The surface this binder covers, on the lumazine-binding protein of Owenweeksia hongkongensis, spans two helical stretches and their neighbouring loops, and mixes nonpolar side chains with charged ones.

Target: MKLRFLILTVFTIAISSSSFAQSKSRAYDNAAAIEEVIREAYINGVYNTGYMLSVTQGFSPDFTAIVFEDKDQSRLETIEDWIKKTEQNKASGNLPLKGEQEVSFSIVKLEISNNIANACVQFMVGGKVQHTDFIGLYKFSTGWKLVNMMYEEGQEEK

Starting binder, 66 residues: MSKMAEYIKALARELQELIESGISEEELLKILGAQRRFIREAGDEDDEEELEKVIREALKAHREAQ

In silico complex, binder last:
């Protein structure tokens, strides 16, 4: 309780409190940074708003999604493919998404090992889960970015 | 039209908004450098050429807003 307050207010004091406190702060910072990049690049940038700087700051340029379809078929989608769709939606006057069209997410599980991470994310439209994404992330010198994704198109729960 | 042409048009608009909001030159140069790296991997040669035009215009607009 008081230790969290002290950490927040005290850049000026000092040294280091301890490696233990700094180690916990770094772990929390990584999880928060991953959530923020998923929110701003993927959920908001690609879907809700179409703000392209958020997209290109949060996705690796060689990002690919593997999307599984019916009958054991799959396709690869690139970040260029997603950007094109987002720009088409903007040009058609469909963005920003609102109300029952608004996209949101929930992180069900997050595993971080040094500079790599996996996130299990529920993708929701109007508060209803449409699919679950397995997202790969890497921490570059410039920050965490999405580097791959896997999800299944299909029937959500009826 | 080049591979990333619609993206580069959107980028130009967003850069103008950042410049009007008072972004520092240091932050603008970081963004522009990241855009060069992104387009080098995701775009084609026409996209790289068009990006350089957008960068020159952004730097000019930033100087004029000083």

The binder's first helix lies over the target's Met52 and Leu53, its second crosses Thr56 and Pro61, and its opening loop reaches Glu80. Below, residues numbered under 50 are the binder's and the rest are the target's. Structures and outcomes alike come from computation, so they are plausible estimates rather than measurements.

What does R13E+F38W do to the starting design?

Result: It gives a poorer predicted binder. Glu13 removes a like-charge pairing with the target's Lys90 but makes no lasting contact. Trp38 keeps the phenylalanine's packing on Thr56 and Pro61, reaches Ile79 and Ile83, and hydrogen-bonds to the backbone of Thr56 and Phe59. The binder's Tyr7, however, loses Ile83, and Ala42 loses Glu80.

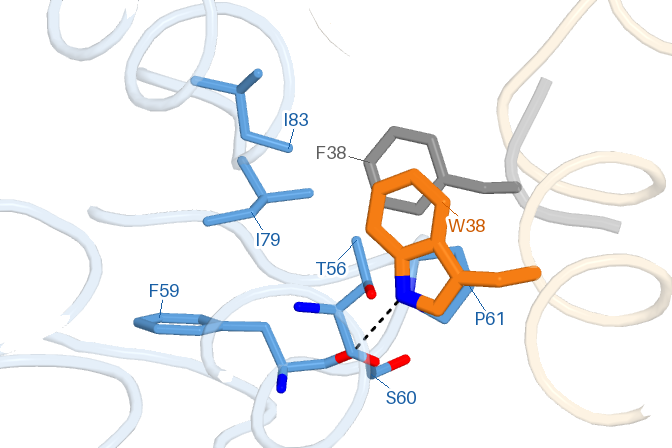
F38W near Thr56, Phe59 and Pro61, with the old side chain gray, the new one orange and target residues blue. Here and below, any dashes link polar atoms that lie close in one sampled model; the text counts only contacts that most of the models share.

How does K3N+Y7Q fare?

Result: The candidate is a much poorer predicted binder and cannot be placed reliably. Lys3 had a salt bridge to the target's Glu80, while Tyr7 rested on Met52, Thr56 and Ile83. Neutral, polar amides presumably replace neither the charge nor the ring.

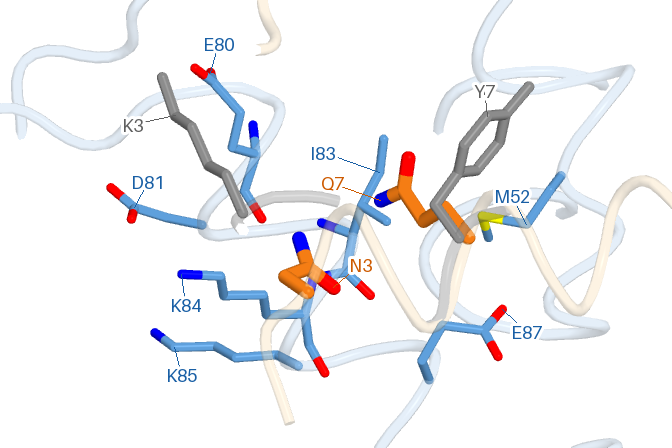
K3N+Y7Q laid onto the earlier pose, near Met52, Glu80 and Ile83.

And L11F+R37N?

Result: This is a poorer predicted binder. Phe11 rests on the target's Leu53 as leucine did, and Asn37 loses only a glancing contact with Thr142. The contacts do not explain the decline.

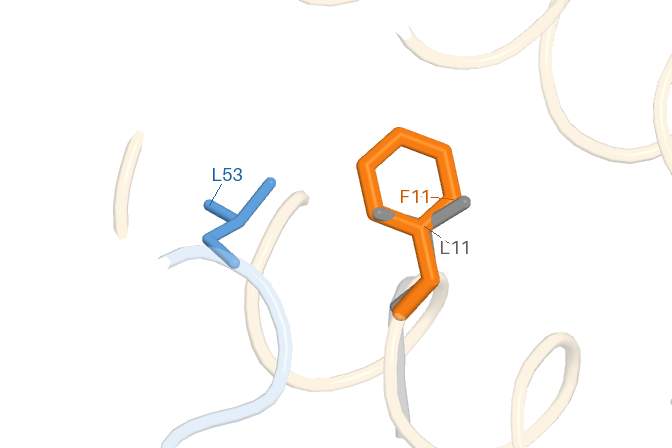
L11F beside the target's Leu53.

What comes of Y7R+L18M?

Result: A much poorer predicted binder, with no dependable placement. Arginine brings charge where Tyr7 covered the target's nonpolar Met52 and Ile83, a likely mismatch, though Leu18, which lay against Leu53, changes too.

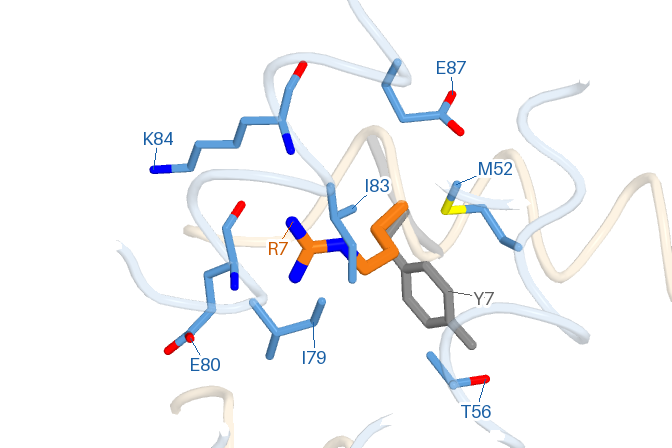
Y7R laid onto the earlier pose, near Met52, Thr56 and Ile83.

What about Y7A+F38W?

Result: This candidate is a better predicted binder and becomes the current lead, carrying both substitutions forward. Ala7 gives up the tyrosine's hydrogen bond to the target's Thr56 but still touches Met52 and Ile83, and the binder's Leu11 now reaches Met52. Trp38 packs on Thr56, Pro61 and Ile79, and its ring NH offers backbone hydrogen bonding, at Thr56 and Phe59, that phenylalanine cannot. Perhaps a small residue at 7 makes room for the tryptophan, but neither substitution is tested alone.

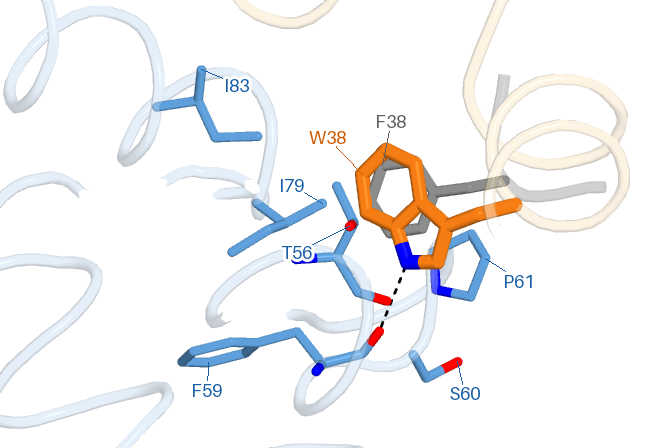
F38W among the target's Thr56, Phe59, Pro61 and Ile79.

How does K3G+E14L compare with the current lead?

Result: It is a far poorer predicted binder, and its position is uncertain. Glycine removes the side chain that lay on the target's Glu80. Glu14 hydrogen-bonded to the backbone of Met52 and Leu53, which a leucine side chain cannot do.

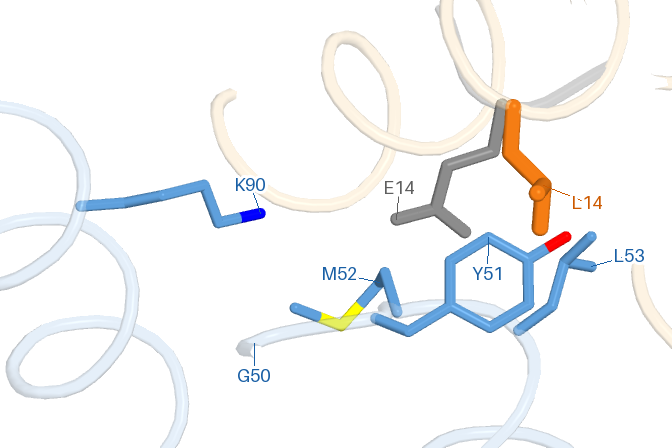
E14L laid onto the earlier pose, near Tyr51, Met52 and Leu53.

What happens with E14R+A42R?

Result: A much poorer predicted binder emerges, without a credible docking. The target's backbone NH groups at Met52 and Leu53 probably need an acceptor such as glutamate, and arginine is a donor. Arg42 also adds bulk where alanine sat against Pro61.

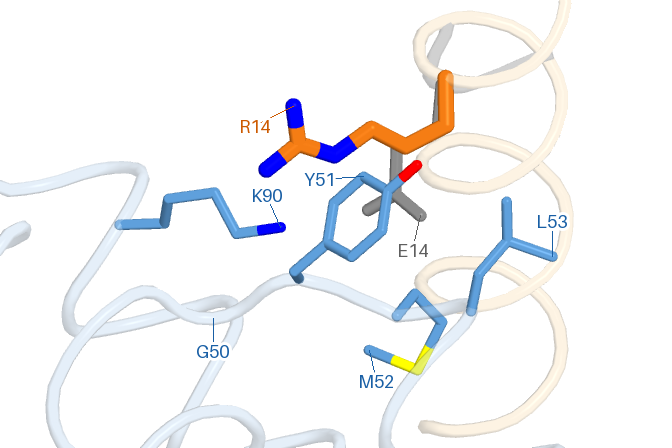
E14R laid onto the earlier pose, near Tyr51, Met52 and Leu53.

Where does M4K+L18G lead?

Result: To a far poorer predicted binder, which shifts on the target. Lys4 keeps methionine's contact with Glu80 and hydrogen-bonds to the Pro61 backbone, but Gly18 loses a light touch on Tyr51 and Leu53, and the binder's Ala7 leaves Met52. Glycine may also loosen the helix.

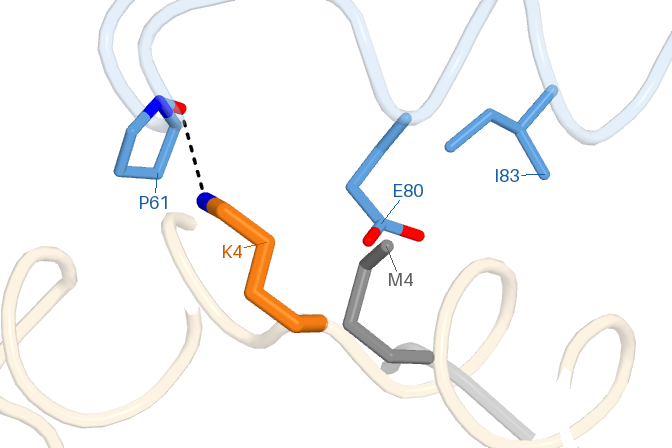
M4K with the target's Pro61, Glu80 and Ile83.

What is the effect of K3F+E6Y?

Result: The pair makes a much poorer predicted binder. Phe3 still lies on the target's Glu80, though without a complementary charge. Tyr6 ends a like-charge pairing with Glu87 and packs on Lys84 as well. These contacts leave so large a drop unexplained.

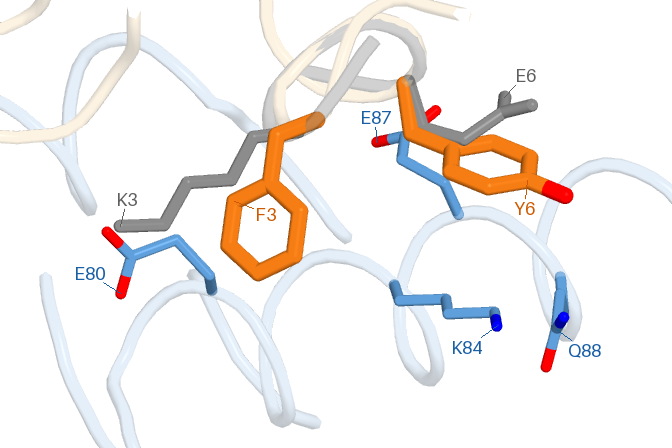
K3F+E6Y near Glu80, Lys84 and Glu87, with the old binder laid onto the new pose.

How about A10N+L11M?

Result: The design is a poorer predicted binder. Met11 adds the target's Thr56 to leucine's contacts with Met52 and Leu53, and the binder's Glu14 gains a salt bridge to Lys90. But Asn10 only grazes Met52, where alanine sat snugly, and a polar group may suit that spot less well.

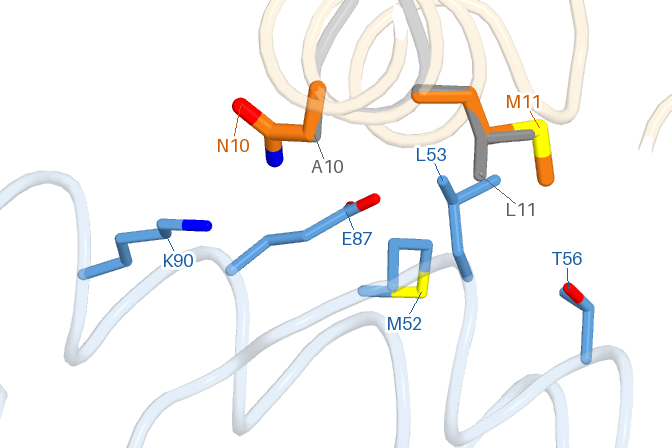
A10N+L11M near Met52, Leu53 and Thr56, with the old binder laid onto the new pose.

What does A7W+E41H bring?

Result: A poorer predicted binder. Trp7 adds the target's Thr56 and Glu87 to alanine's contacts, and His41 replaces repulsion from Asp62 with a hydrogen bond. Yet the binder's Ala10 leaves Met52 and Trp38 loses its hydrogen bond to Phe59, suggesting that large rings at 7 and 38 compete.

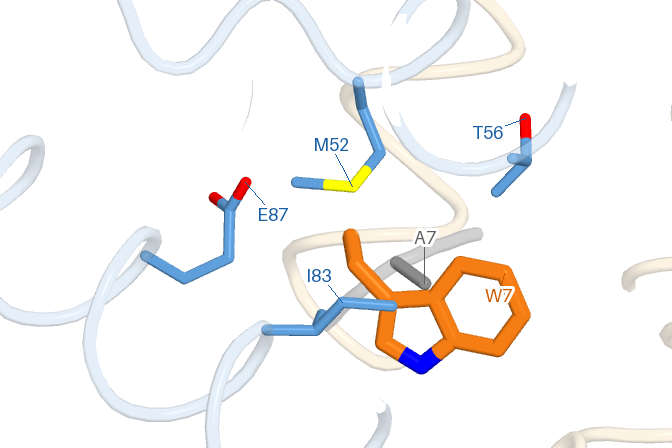
A7W against the target's Met52, Thr56, Ile83 and Glu87.

And L11H+E14L?

Result: This one is a far poorer predicted binder, with no trustworthy placement. Histidine puts a polar ring where Leu11 met the target's Met52 and Leu53, and Leu14 again forfeits the hydrogen bonds to their backbone.

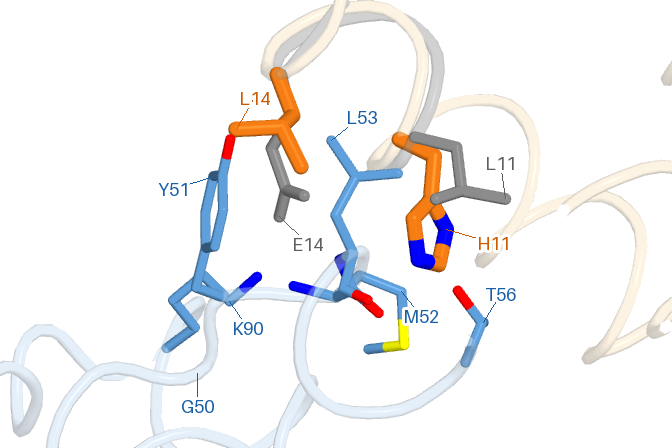
L11H+E14L laid onto the earlier pose, near Met52 and Leu53.

How does L18I+Q35H do?

Result: It comes out a much poorer predicted binder. Ile18 sits more firmly on the target's Leu53, while His35 keeps glutamine's hydrogen bond to Thr56 but loses Leu53. The binder's Lys3 and Met4 also leave Glu80, so the disturbance appears to spread.

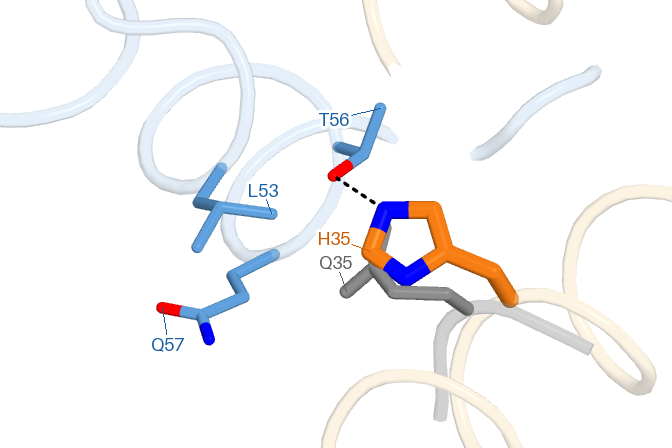
Q35H beside the target's Leu53, Thr56 and Gln57.

What follows from K3G+E41I?

Result: The outcome is a far poorer predicted binder that docks differently. Gly3 trades the target's Glu80 for a backbone hydrogen bond to Glu87, and Ile41 touches Glu80 as well as Pro61. Removing the negative charge near Asp62 is not enough here.

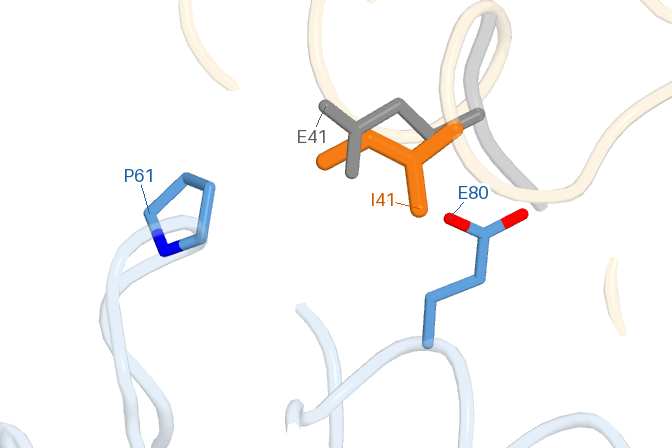
E41I near Pro61 and Glu80, with the old binder laid onto the new pose.

What of K3R+L11F?

Result: Together they give a much poorer predicted binder, displaced on the target. Arg3 forms a salt bridge with Glu80, but Phe11 holds only Leu53, where leucine also held Met52. Both candidates with Phe11 decline, hinting that a rigid ring fits badly.

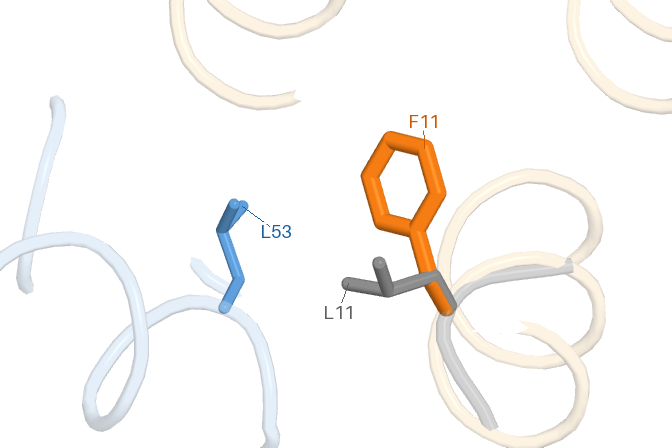
L11F beside Leu53, with the old binder laid onto the new pose.

How does A10D+E14P turn out?

Result: It is a far poorer predicted binder and finds no convincing position. Aspartate brings charge where Ala10 touched the target's Met52. Proline lacks Glu14's hydrogen-bonding side chain and is likely to kink the helix.

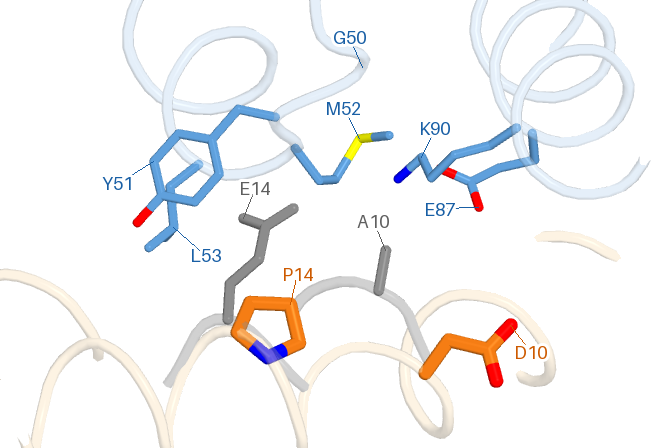
A10D+E14P laid onto the earlier pose, near Met52, Leu53 and Glu87.

What does K3M+Q35R do?

Result: It yields a much poorer predicted binder whose placement is doubtful. Methionine removes the positive charge by the target's Glu80, and arginine may be too long to copy Gln35, which packs on Leu53 while hydrogen-bonding to Thr56.

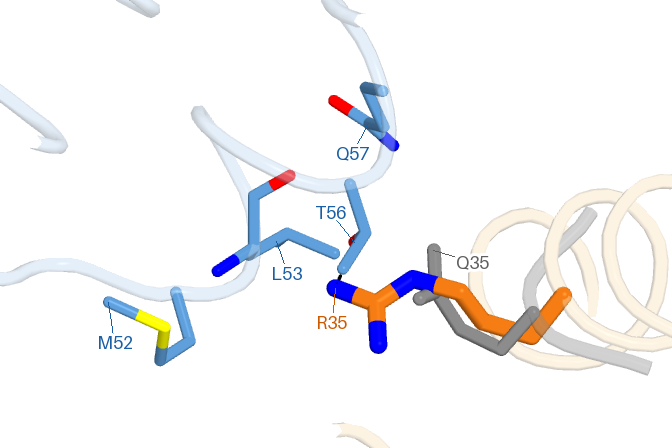
Q35R near the target's Met52, Leu53, Thr56 and Gln57.

And R13E+Q35L?

Result: Here we have a far poorer predicted binder, lacking a reliable fit. In the current lead, Arg13 forms a salt bridge with the target's Glu87, which glutamate would repel. Leu35 cannot supply the hydrogen bond to Thr56. Either loss could matter.

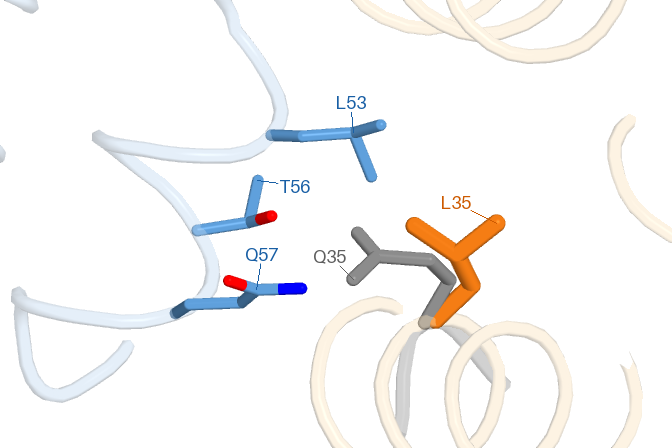
Q35L laid onto the earlier pose, near Leu53, Thr56 and Gln57.

How does M4F+E41R fare?

Result: It is a better predicted binder and becomes the current lead. Phe4 keeps methionine's contact with the target's Glu80 and extends to nonpolar Ile83. Arg41 still packs on Pro61 and turns repulsion from Asp62 into a salt bridge. The binder's Ala10 loses Met52, but the gains seem to outweigh that, in unknown shares.

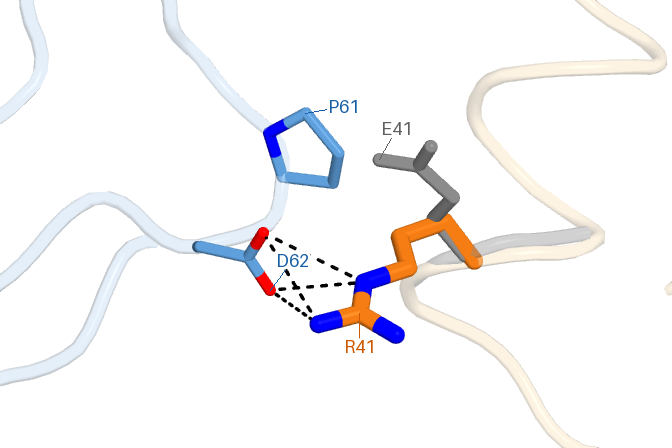
E41R with the target's Pro61 and Asp62.

The best design overall carries M4F+Y7A+F38W+E41R. It is a far better predicted binder than the start, with a confidently modelled interface.

Final binder: MSKFAEAIKALARELQELIESGISEEELLKILGAQRRWIRRAGDEDDEEELEKVIREALKAHREAQ

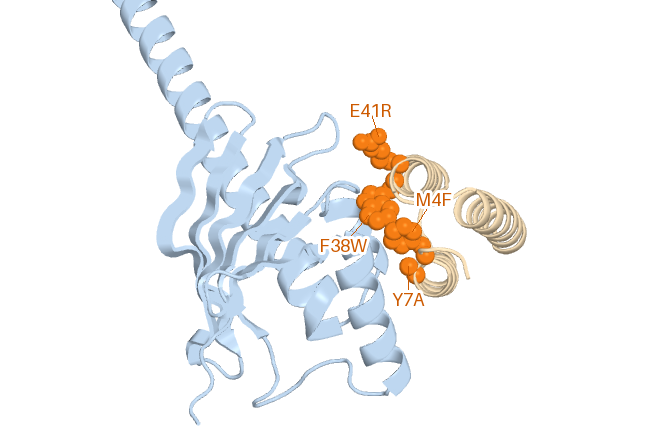
The final complex, with the target pale blue, the binder pale orange and side chains that differ from the start as orange spheres.

What does this target want from a binder? Since substitutions come in pairs, each preference is an inference. At the target's Met52 and Leu53, the predictions favor a backbone hydrogen-bond acceptor, the binder's Glu14, beside aliphatic Leu11. Around Thr56, Pro61 and Ile83, they favor Gln35 for combined packing and hydrogen bonding, Trp38 paired with a small Ala7, and aromatic Phe4. At the acidic edges, they favor Lys3 by Glu80 and Arg41 by Asp62.

They disfavor replacing Glu14 or Gln35, putting rings at 11, placing polar side chains at 7 or 10, and adding bulk at 7 alongside Trp38. Extra contacts alone do not make a better predicted binder, especially when existing ones are displaced.